# Reworking an Antibody Fv Against the Sulfur Carrier Protein ThiS

The target is the sulfur carrier protein ThiS from Pseudomonadota.

Target sequence: MKIILNGVEKPLKAQTPITALLESEGFADKLVAVAVNGAFVPKSQHASALLKDGDQIEIVAPMQGG

Starting design, heavy chain (HC) and light chain (LC), each numbered sequentially: VH: EVQLQQSGPELEKPGASVKISCMASGYTNNVYEMNWVKQSNGKSLEWIGNIMVIFDEVRYNQKFKDKATLTVDKSSSTAYMQLKSLTSEDSAVYYCAREDLFRRRKRGMEYWGQGTSVTVSS VL: DIVMTQSPATLSVTPGDRVSLSCRASQSIGTDLHWYQQKSHESPRLLIKYNIPVGIPSRFSGSGSGSDFTLSINSVEPEDVGVYYCQNVKKLPLTFGSGTKLEIK

Every statement about binding here, like every structure, rests on computation and not on laboratory measurement.

## Tryptophan in place of HC Phe102

The working design is, at first, the starting sequence. Phe102 lies in CDR-H3, the third heavy-chain loop. The model of this design settles on no reliable binding pose, so the residue's contacts cannot be stated.

For binding to the target, tryptophan in place of Phe102 is predicted to be detrimental. The variant has no reliable pose either, so contacts cannot explain the result. Phe102 stays.

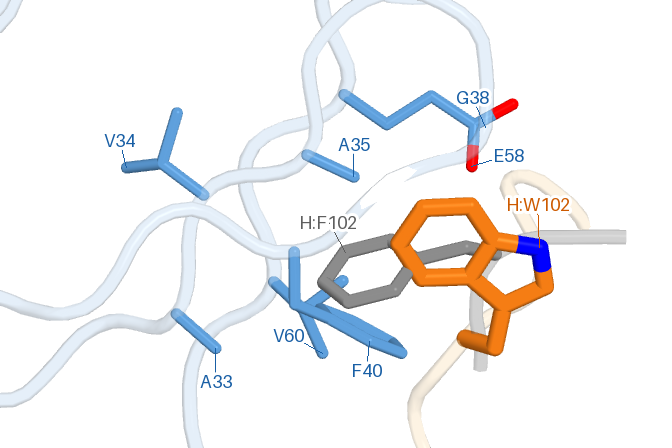
Tryptophan in place of HC Phe102, with the old side chain gray, the new one orange and target residues blue, among them Ala33, Val34, Phe40 and Val60. Dashes in these pictures mark polar contacts in a single prediction; the description keeps to bonds found in a majority of the models.

## Tryptophan in place of HC Arg59

Arg59 belongs to CDR-H2. The edit exchanges a long, positively charged side chain for a bulky aromatic one. What Arg59 touches is still unknown, for want of a dependable pose.

Introduced into the binder, tryptophan at position 59 gives a predicted affinity that is compromised. No trustworthy pose emerges to show why, and the working design keeps Arg59.

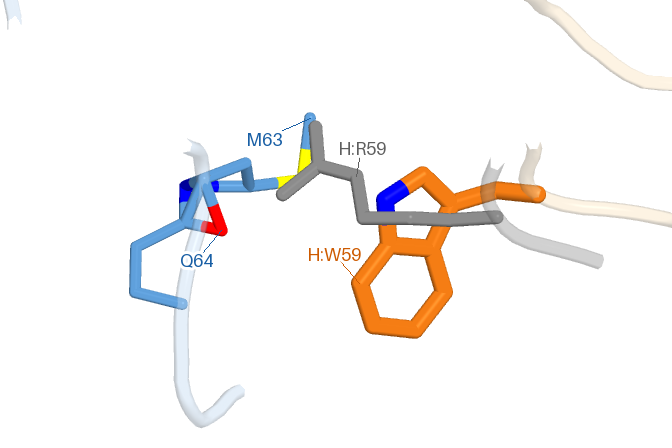
Tryptophan in place of HC Arg59, drawn with the target's Met63 and Gln64.

## Glycine in place of HC Phe55

Phe55 is also in CDR-H2. Glycine removes its whole aromatic side chain. The contacts of Phe55 remain undefined at this stage.

As a result of this edit, affinity toward the target is predicted to be lost in part, a plain setback. The variant's pose is no clearer. One plausible reason is the loss of a large nonpolar surface, but no contacts confirm it. Phe55 is retained.

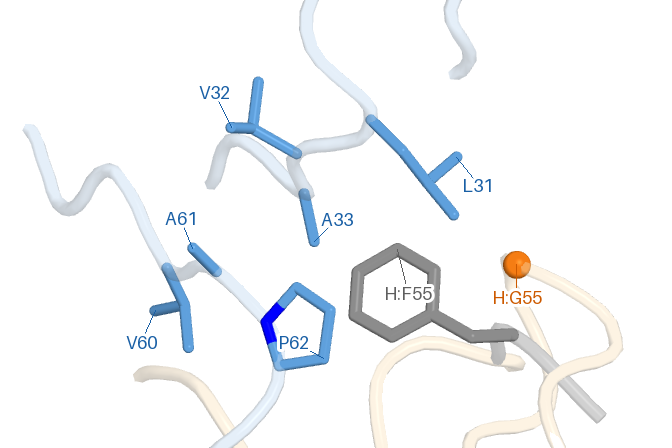
Glycine in place of HC Phe55, drawn with target residues including Leu31, Val32, Val60 and Pro62.

## Tyrosine in place of HC Phe102

This edit returns to Phe102 in CDR-H3. Tyrosine keeps the aromatic ring and adds a hydroxyl group. The old residue's contacts are still unresolved.

For binding to the target, tyrosine at position 102 is predicted to be detrimental. The added polarity may be unwelcome, though without a reliable pose this is only a suggestion. The working design is unchanged.

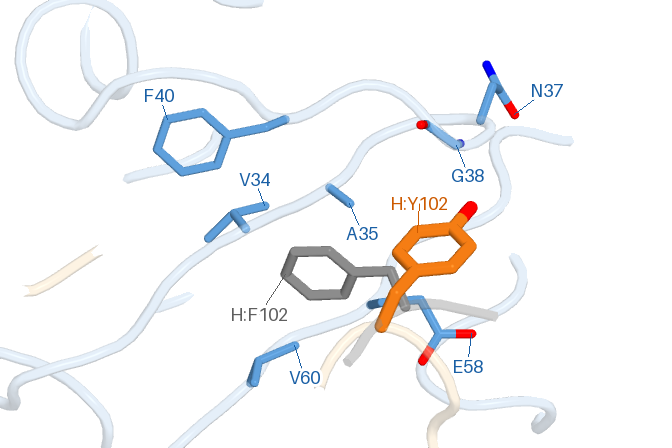
Tyrosine in place of HC Phe102, drawn with target residues including Val34, Ala35, Phe40 and Glu58.

## Glutamine in place of LC Lys90 and valine in place of LC Leu92

Both positions lie in CDR-L3. One edit replaces a positive charge with a neutral polar group; the other shortens a nonpolar side chain. Neither old residue has contacts that can be trusted yet.

Introduced into the binder together, the two edits give a predicted affinity that is conserved. With no dependable pose, nothing shows whether each is harmless or whether one offsets the other. Neither is carried forward.

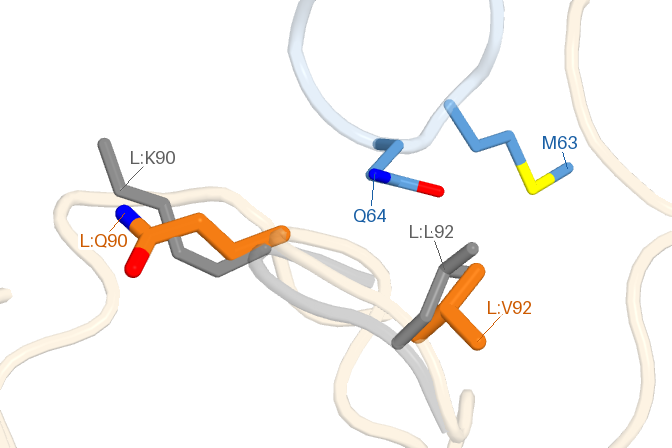
Glutamine in place of LC Lys90 and valine in place of LC Leu92, with the old binder laid onto the new pose beside the target's Met63 and Gln64.

## Leucine in place of HC Arg103 and lysine in place of HC Arg107

Both arginines sit in CDR-H3. Leucine removes the charge at 103, while lysine preserves it at 107. The contacts of both arginines are unresolved.

As a result of the paired edits, affinity toward the target is predicted to be lost to a plain degree. The contacts offer no explanation, and the pairing hides which edit is responsible. Both arginines remain.

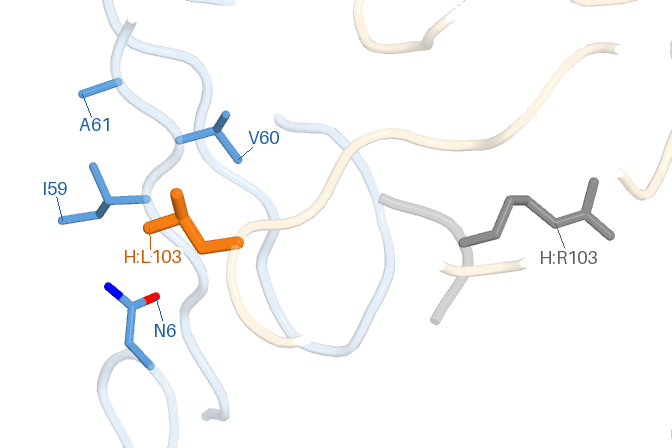
Leucine in place of HC Arg103, with the old binder laid onto the new pose beside the target's Asn6, Ile59, Val60 and Ala61.

## Proline in place of HC Arg103

Here Arg103 is edited alone. Proline removes the positive charge and also restricts the backbone of CDR-H3. The working design still gives no reliable contacts for Arg103.

For binding to the target, proline at position 103 is predicted to be highly beneficial. A confident pose now appears, with Pro103 resting against the target's Gly38. A stiffer loop may favor the binding shape; that would also fit the failure of leucine, which removes the charge without the restraint, although leucine was tested alongside a second edit. Pro103 joins the working design.

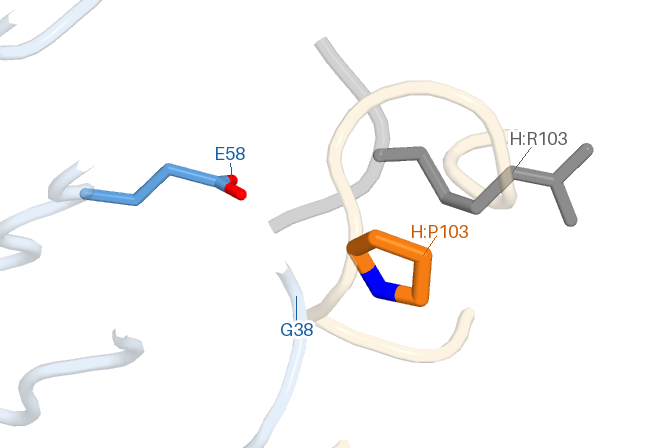
Proline in place of HC Arg103, drawn with the target's Gly38 and Glu58.

## Glutamate in place of HC Pro103

In the working design, Pro103 meets the target's Gly38. Glutamate introduces a negative charge and gives up proline's rigidity.

Introduced into the binder, glutamate at position 103 gives a predicted affinity that is severely compromised, and the confident pose disappears. The new charge would sit near the target's own acidic Glu58, so repulsion is a likely contributor, alongside the lost stiffness. Pro103 stays.

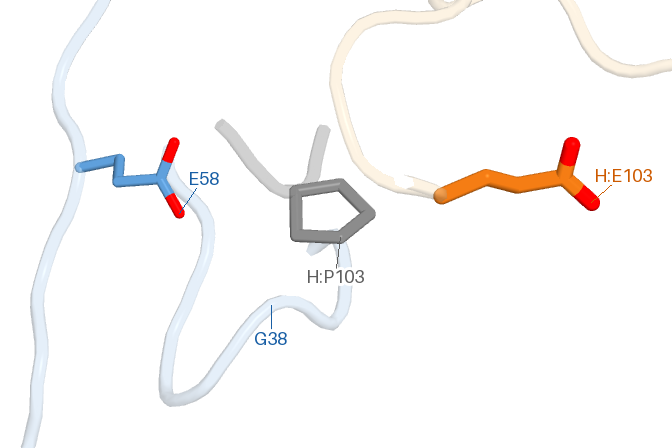
Glutamate in place of HC Pro103, with the variant laid onto the earlier design's pose beside the target's Gly38 and Glu58.

## Lysine in place of HC Phe102

With a pose to read, Phe102 proves to be central: it packs against the target's Ala33, Val34, Ala35, Phe40, Glu58 and Val60. Lysine replaces its ring with a flexible, positively charged chain.

As a result of this edit, affinity toward the target is predicted to be largely lost, and no confident pose remains. Most of the surrounding residues are nonpolar, so burying a charge there is probably costly, even with Glu58 close by. The working design keeps Phe102.

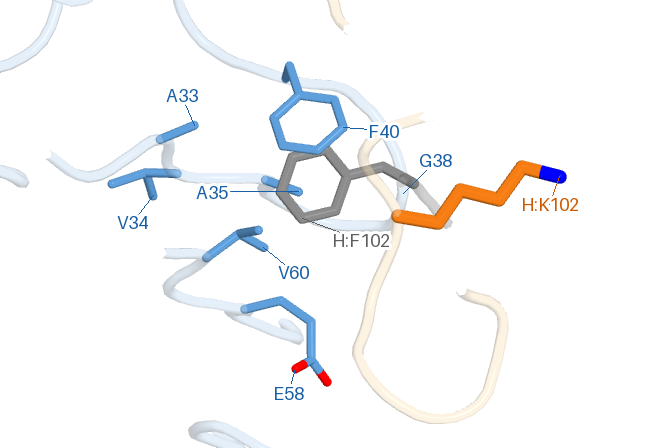
Lysine in place of HC Phe102, drawn with target residues including Ala33, Val34, Phe40, Glu58 and Val60.

## Leucine in place of HC Arg104

Arg104, in CDR-H3, makes a hydrogen bond to the target's Glu58 through its backbone. Leucine changes only the side chain.

For binding to the target, leucine at position 104 is predicted to be neutral. The backbone hydrogen bond survives, and Leu104 adds packing against Glu58 and Val60. The preserved bond may explain why so little changes; the extra packing brings no clear gain. Arg104 is kept.

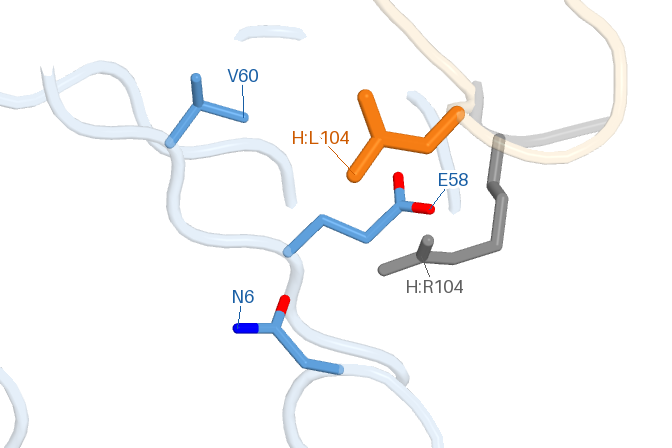
Leucine in place of HC Arg104, drawn with the target's Asn6, Glu58 and Val60.

## Leucine in place of HC Phe55 and histidine in place of HC Phe102

Phe55 packs against the target's Leu31, Val32, Ala33, Val60, Ala61 and Pro62. Phe102 fills the neighboring site described above. Both aromatic residues are replaced at once.

Introduced into the binder, the two edits give a predicted affinity that is compromised. The whole pose shifts. Leu55 now meets only Ala33 and Phe40, and His102 makes just slight contact with Asn6 and Ala61. HC Val31 gains Val60 and HC Arg107 gains Met63, but Ile54 loses Phe40, Glu57 loses Pro62, and the backbone bond from Arg104 to Glu58 breaks. Reduced nonpolar packing is a likely cause, though the two edits cannot be separated. Both phenylalanines stay.

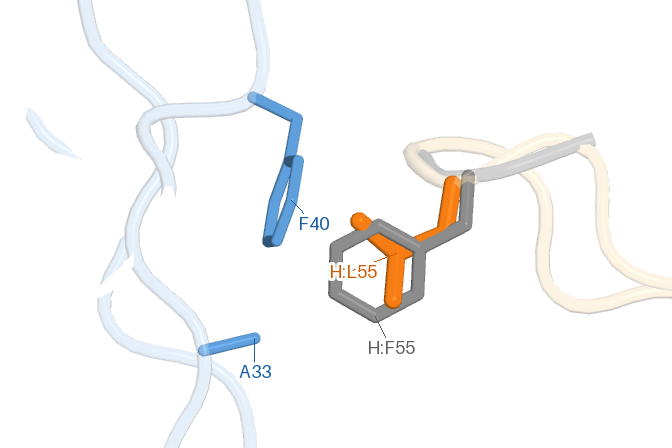
Leucine in place of HC Phe55, with the old binder laid onto the new pose beside the target's Ala33 and Phe40.

## Leucine in place of HC Ile54

Ile54, in CDR-H2, packs against the target's Phe40. Leucine is a nonpolar residue of the same size with a different branching pattern.

As a result of this edit, affinity toward the target is predicted to be neither gained nor lost. Leu54 still packs on Phe40, while neighboring Phe55 gives up Val60 and Ala61. The similar character of the two side chains probably accounts for the small effect. The working design retains Ile54.

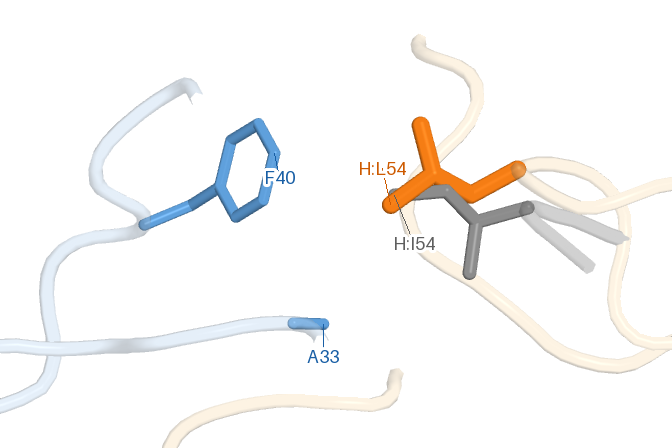
Leucine in place of HC Ile54, drawn with the target's Ala33 and Phe40.

## Arginine in place of HC Phe102

Phe102 still packs among Ala33, Val34, Ala35, Phe40, Glu58 and Val60 of the target. Arginine brings a long side chain with a positive charge.

For binding to the target, arginine at position 102 is predicted to be strongly detrimental, with no reliable pose left. As with lysine, a charge placed in mostly nonpolar surroundings is the likely problem. Phe102 remains.

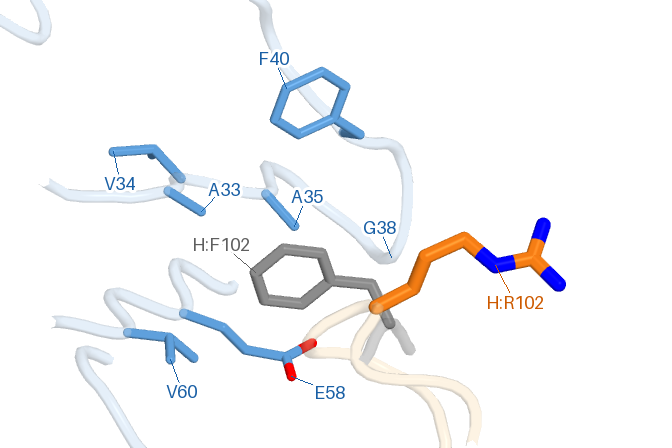
Arginine in place of HC Phe102, with the variant laid onto the earlier design's pose beside target residues including Ala33, Val34, Phe40 and Glu58.

## Leucine in place of HC Glu57

Glu57, in CDR-H2, packs on the target's Pro62 and Met63, and its side chain hydrogen-bonds to the backbone of Met63. Leucine cannot make that bond.

Introduced into the binder, leucine at position 57 gives a predicted affinity that is improved. Leu57 packs on Pro62, although the contacts with Met63 go, as does that of Phe55 with Val60. The gain therefore does not come from more contacts; a nonpolar side chain may simply suit Pro62 better than a charged one. Leu57 enters the working design.

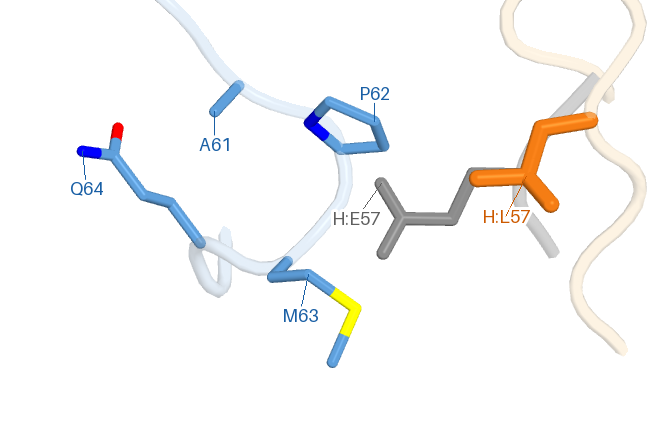
Leucine in place of HC Glu57, drawn with the target's Ala61, Pro62, Met63 and Gln64.

## Leucine in place of HC Phe102

Phe102 has the same six target neighbors as before. Leucine remains nonpolar but is smaller and lacks the ring.

As a result of this edit, affinity toward the target is predicted to be lost, plainly but less drastically than with lysine or arginine. Leu102 keeps Ala33, Ala35, Glu58 and Val60 but no longer reaches Val34 or Phe40. LC Lys91 gains Gly66. The smaller side chain probably fills the site less well, so Phe102 is kept.

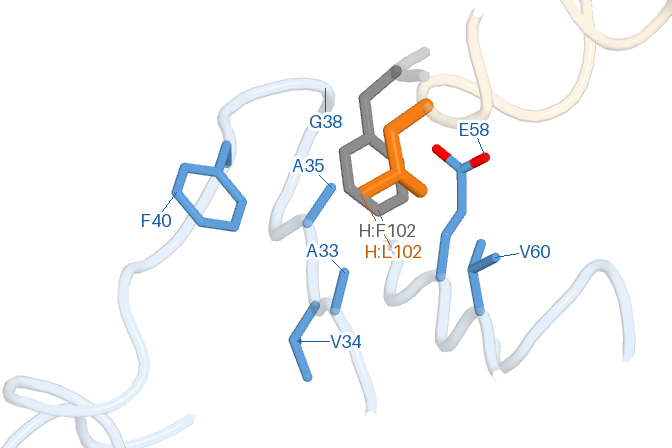
Leucine in place of HC Phe102, drawn with target residues including Val34, Ala35, Phe40 and Val60.

## Alanine in place of HC Val31

Val31, in CDR-H1, packs against the target's Phe40. Alanine trims it to a smaller nonpolar group.

For binding to the target, alanine at position 31 is predicted to be neutral. Ala31 still touches Phe40, and HC Asn29 now packs there too, which may make up for the lost bulk. Val31 stays in the working design.

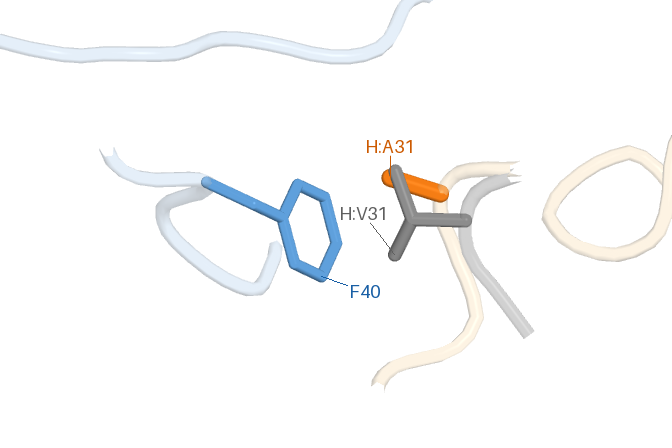
Alanine in place of HC Val31, drawn with the target's Phe40.

## Aspartate in place of HC Leu57 and arginine in place of HC Pro103

Leu57 packs on the target's Pro62, while Pro103 makes only slight contact with Gly38 and Glu58. The paired edits put a charge at each position.

Introduced into the binder, they give a predicted affinity that is severely compromised, and the confident pose vanishes. Losing proline's restraint at 103 could be enough to cause this, since the starting design also had Arg103 and no settled pose. The share due to Asp57 is unknown. Leu57 and Pro103 both stay.

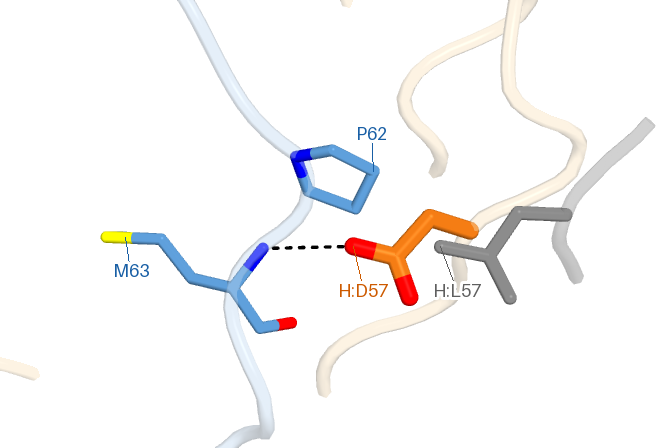
Aspartate in place of HC Leu57, drawn with the target's Pro62 and Met63.

## Phenylalanine in place of HC Met52 and leucine in place of LC Lys90

Met52, in CDR-H2, packs on the target's Pro62. LC Lys90, in CDR-L3, only grazes Gly65. Phenylalanine adds an aromatic ring, and leucine removes a charge.

As a result of the paired edits, affinity toward the target is predicted to be gained. Phe52 still packs on Pro62, and Leu90 lightly touches Met63. LC Lys91 gains Gly66 and LC Leu92 gains Gln64, while HC Phe55 loses Ala33 and HC Phe102 loses Phe40. Added nonpolar character may help, but the pair does not reveal which edit matters. Both are carried forward.

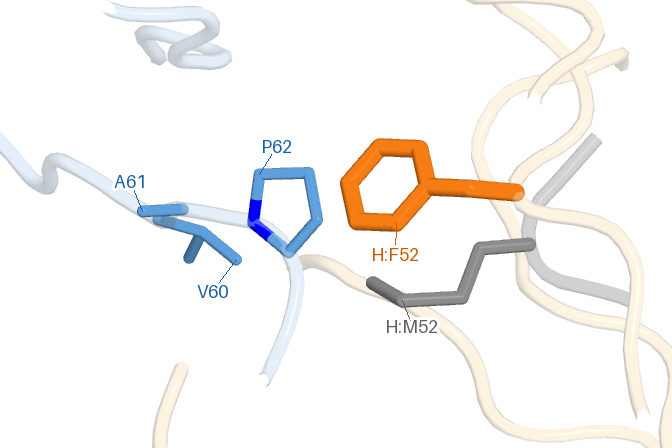
Phenylalanine in place of HC Met52, drawn with the target's Val60, Ala61 and Pro62.

## The final design

The last working design is the best overall, and is predicted to bind far better than the start. It carries HC Phe52, Leu57 and Pro103, and LC Leu90.

Final design: VH: EVQLQQSGPELEKPGASVKISCMASGYTNNVYEMNWVKQSNGKSLEWIGNIFVIFDLVRYNQKFKDKATLTVDKSSSTAYMQLKSLTSEDSAVYYCAREDLFPRRKRGMEYWGQGTSVTVSS VL: DIVMTQSPATLSVTPGDRVSLSCRASQSIGTDLHWYQQKSHESPRLLIKYNIPVGIPSRFSGSGSGSDFTLSINSVEPEDVGVYYCQNVLKLPLTFGSGTKLEIK

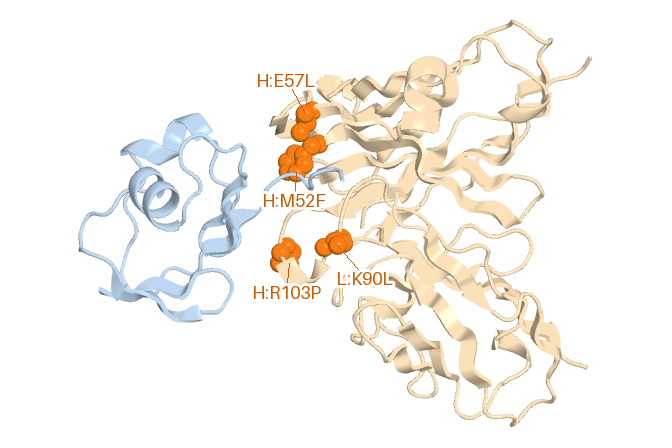
The whole final complex, with the target pale blue, the binder pale orange and the side chains that differ from the start shown as orange spheres.

## What this target wants from a binder

The predictions favor a nonpolar heavy-chain surface with phenylalanine at HC 102 as its center, packed on the target's Ala33, Val34, Ala35, Glu58 and Val60. No substitute tested there does as well: lysine and arginine fare worst, leucine is a milder loss, and histidine was tried only alongside another edit. Phenylalanine also suits HC 55, beside Leu31, Val32 and Pro62; glycine is worse there, and leucine was never tested alone.

Around Pro62, leucine at HC 57 is favored over glutamate, and phenylalanine at HC 52 came with a gain it shares with LC Leu90. Near Phe40, HC 31 and 54 need only modest nonpolar side chains, and small changes are tolerated.

Proline at HC 103 matters more than its few contacts suggest, perhaps by shaping the loop. HC 104 contributes a backbone hydrogen bond to Glu58, so its side chain is less critical. Arginine at HC 59 is worth keeping, since its side chain hydrogen-bonds to the backbone of Met63.

The light chain covers the target's tail through CDR-L3: Lys91, Leu92 and Leu94 pack along Met63 to Gly66, and Leu92 adds backbone hydrogen bonds with Gln64 and Gly66. Above all, the predictions advise against a charge at HC 102 and against giving up proline at HC 103.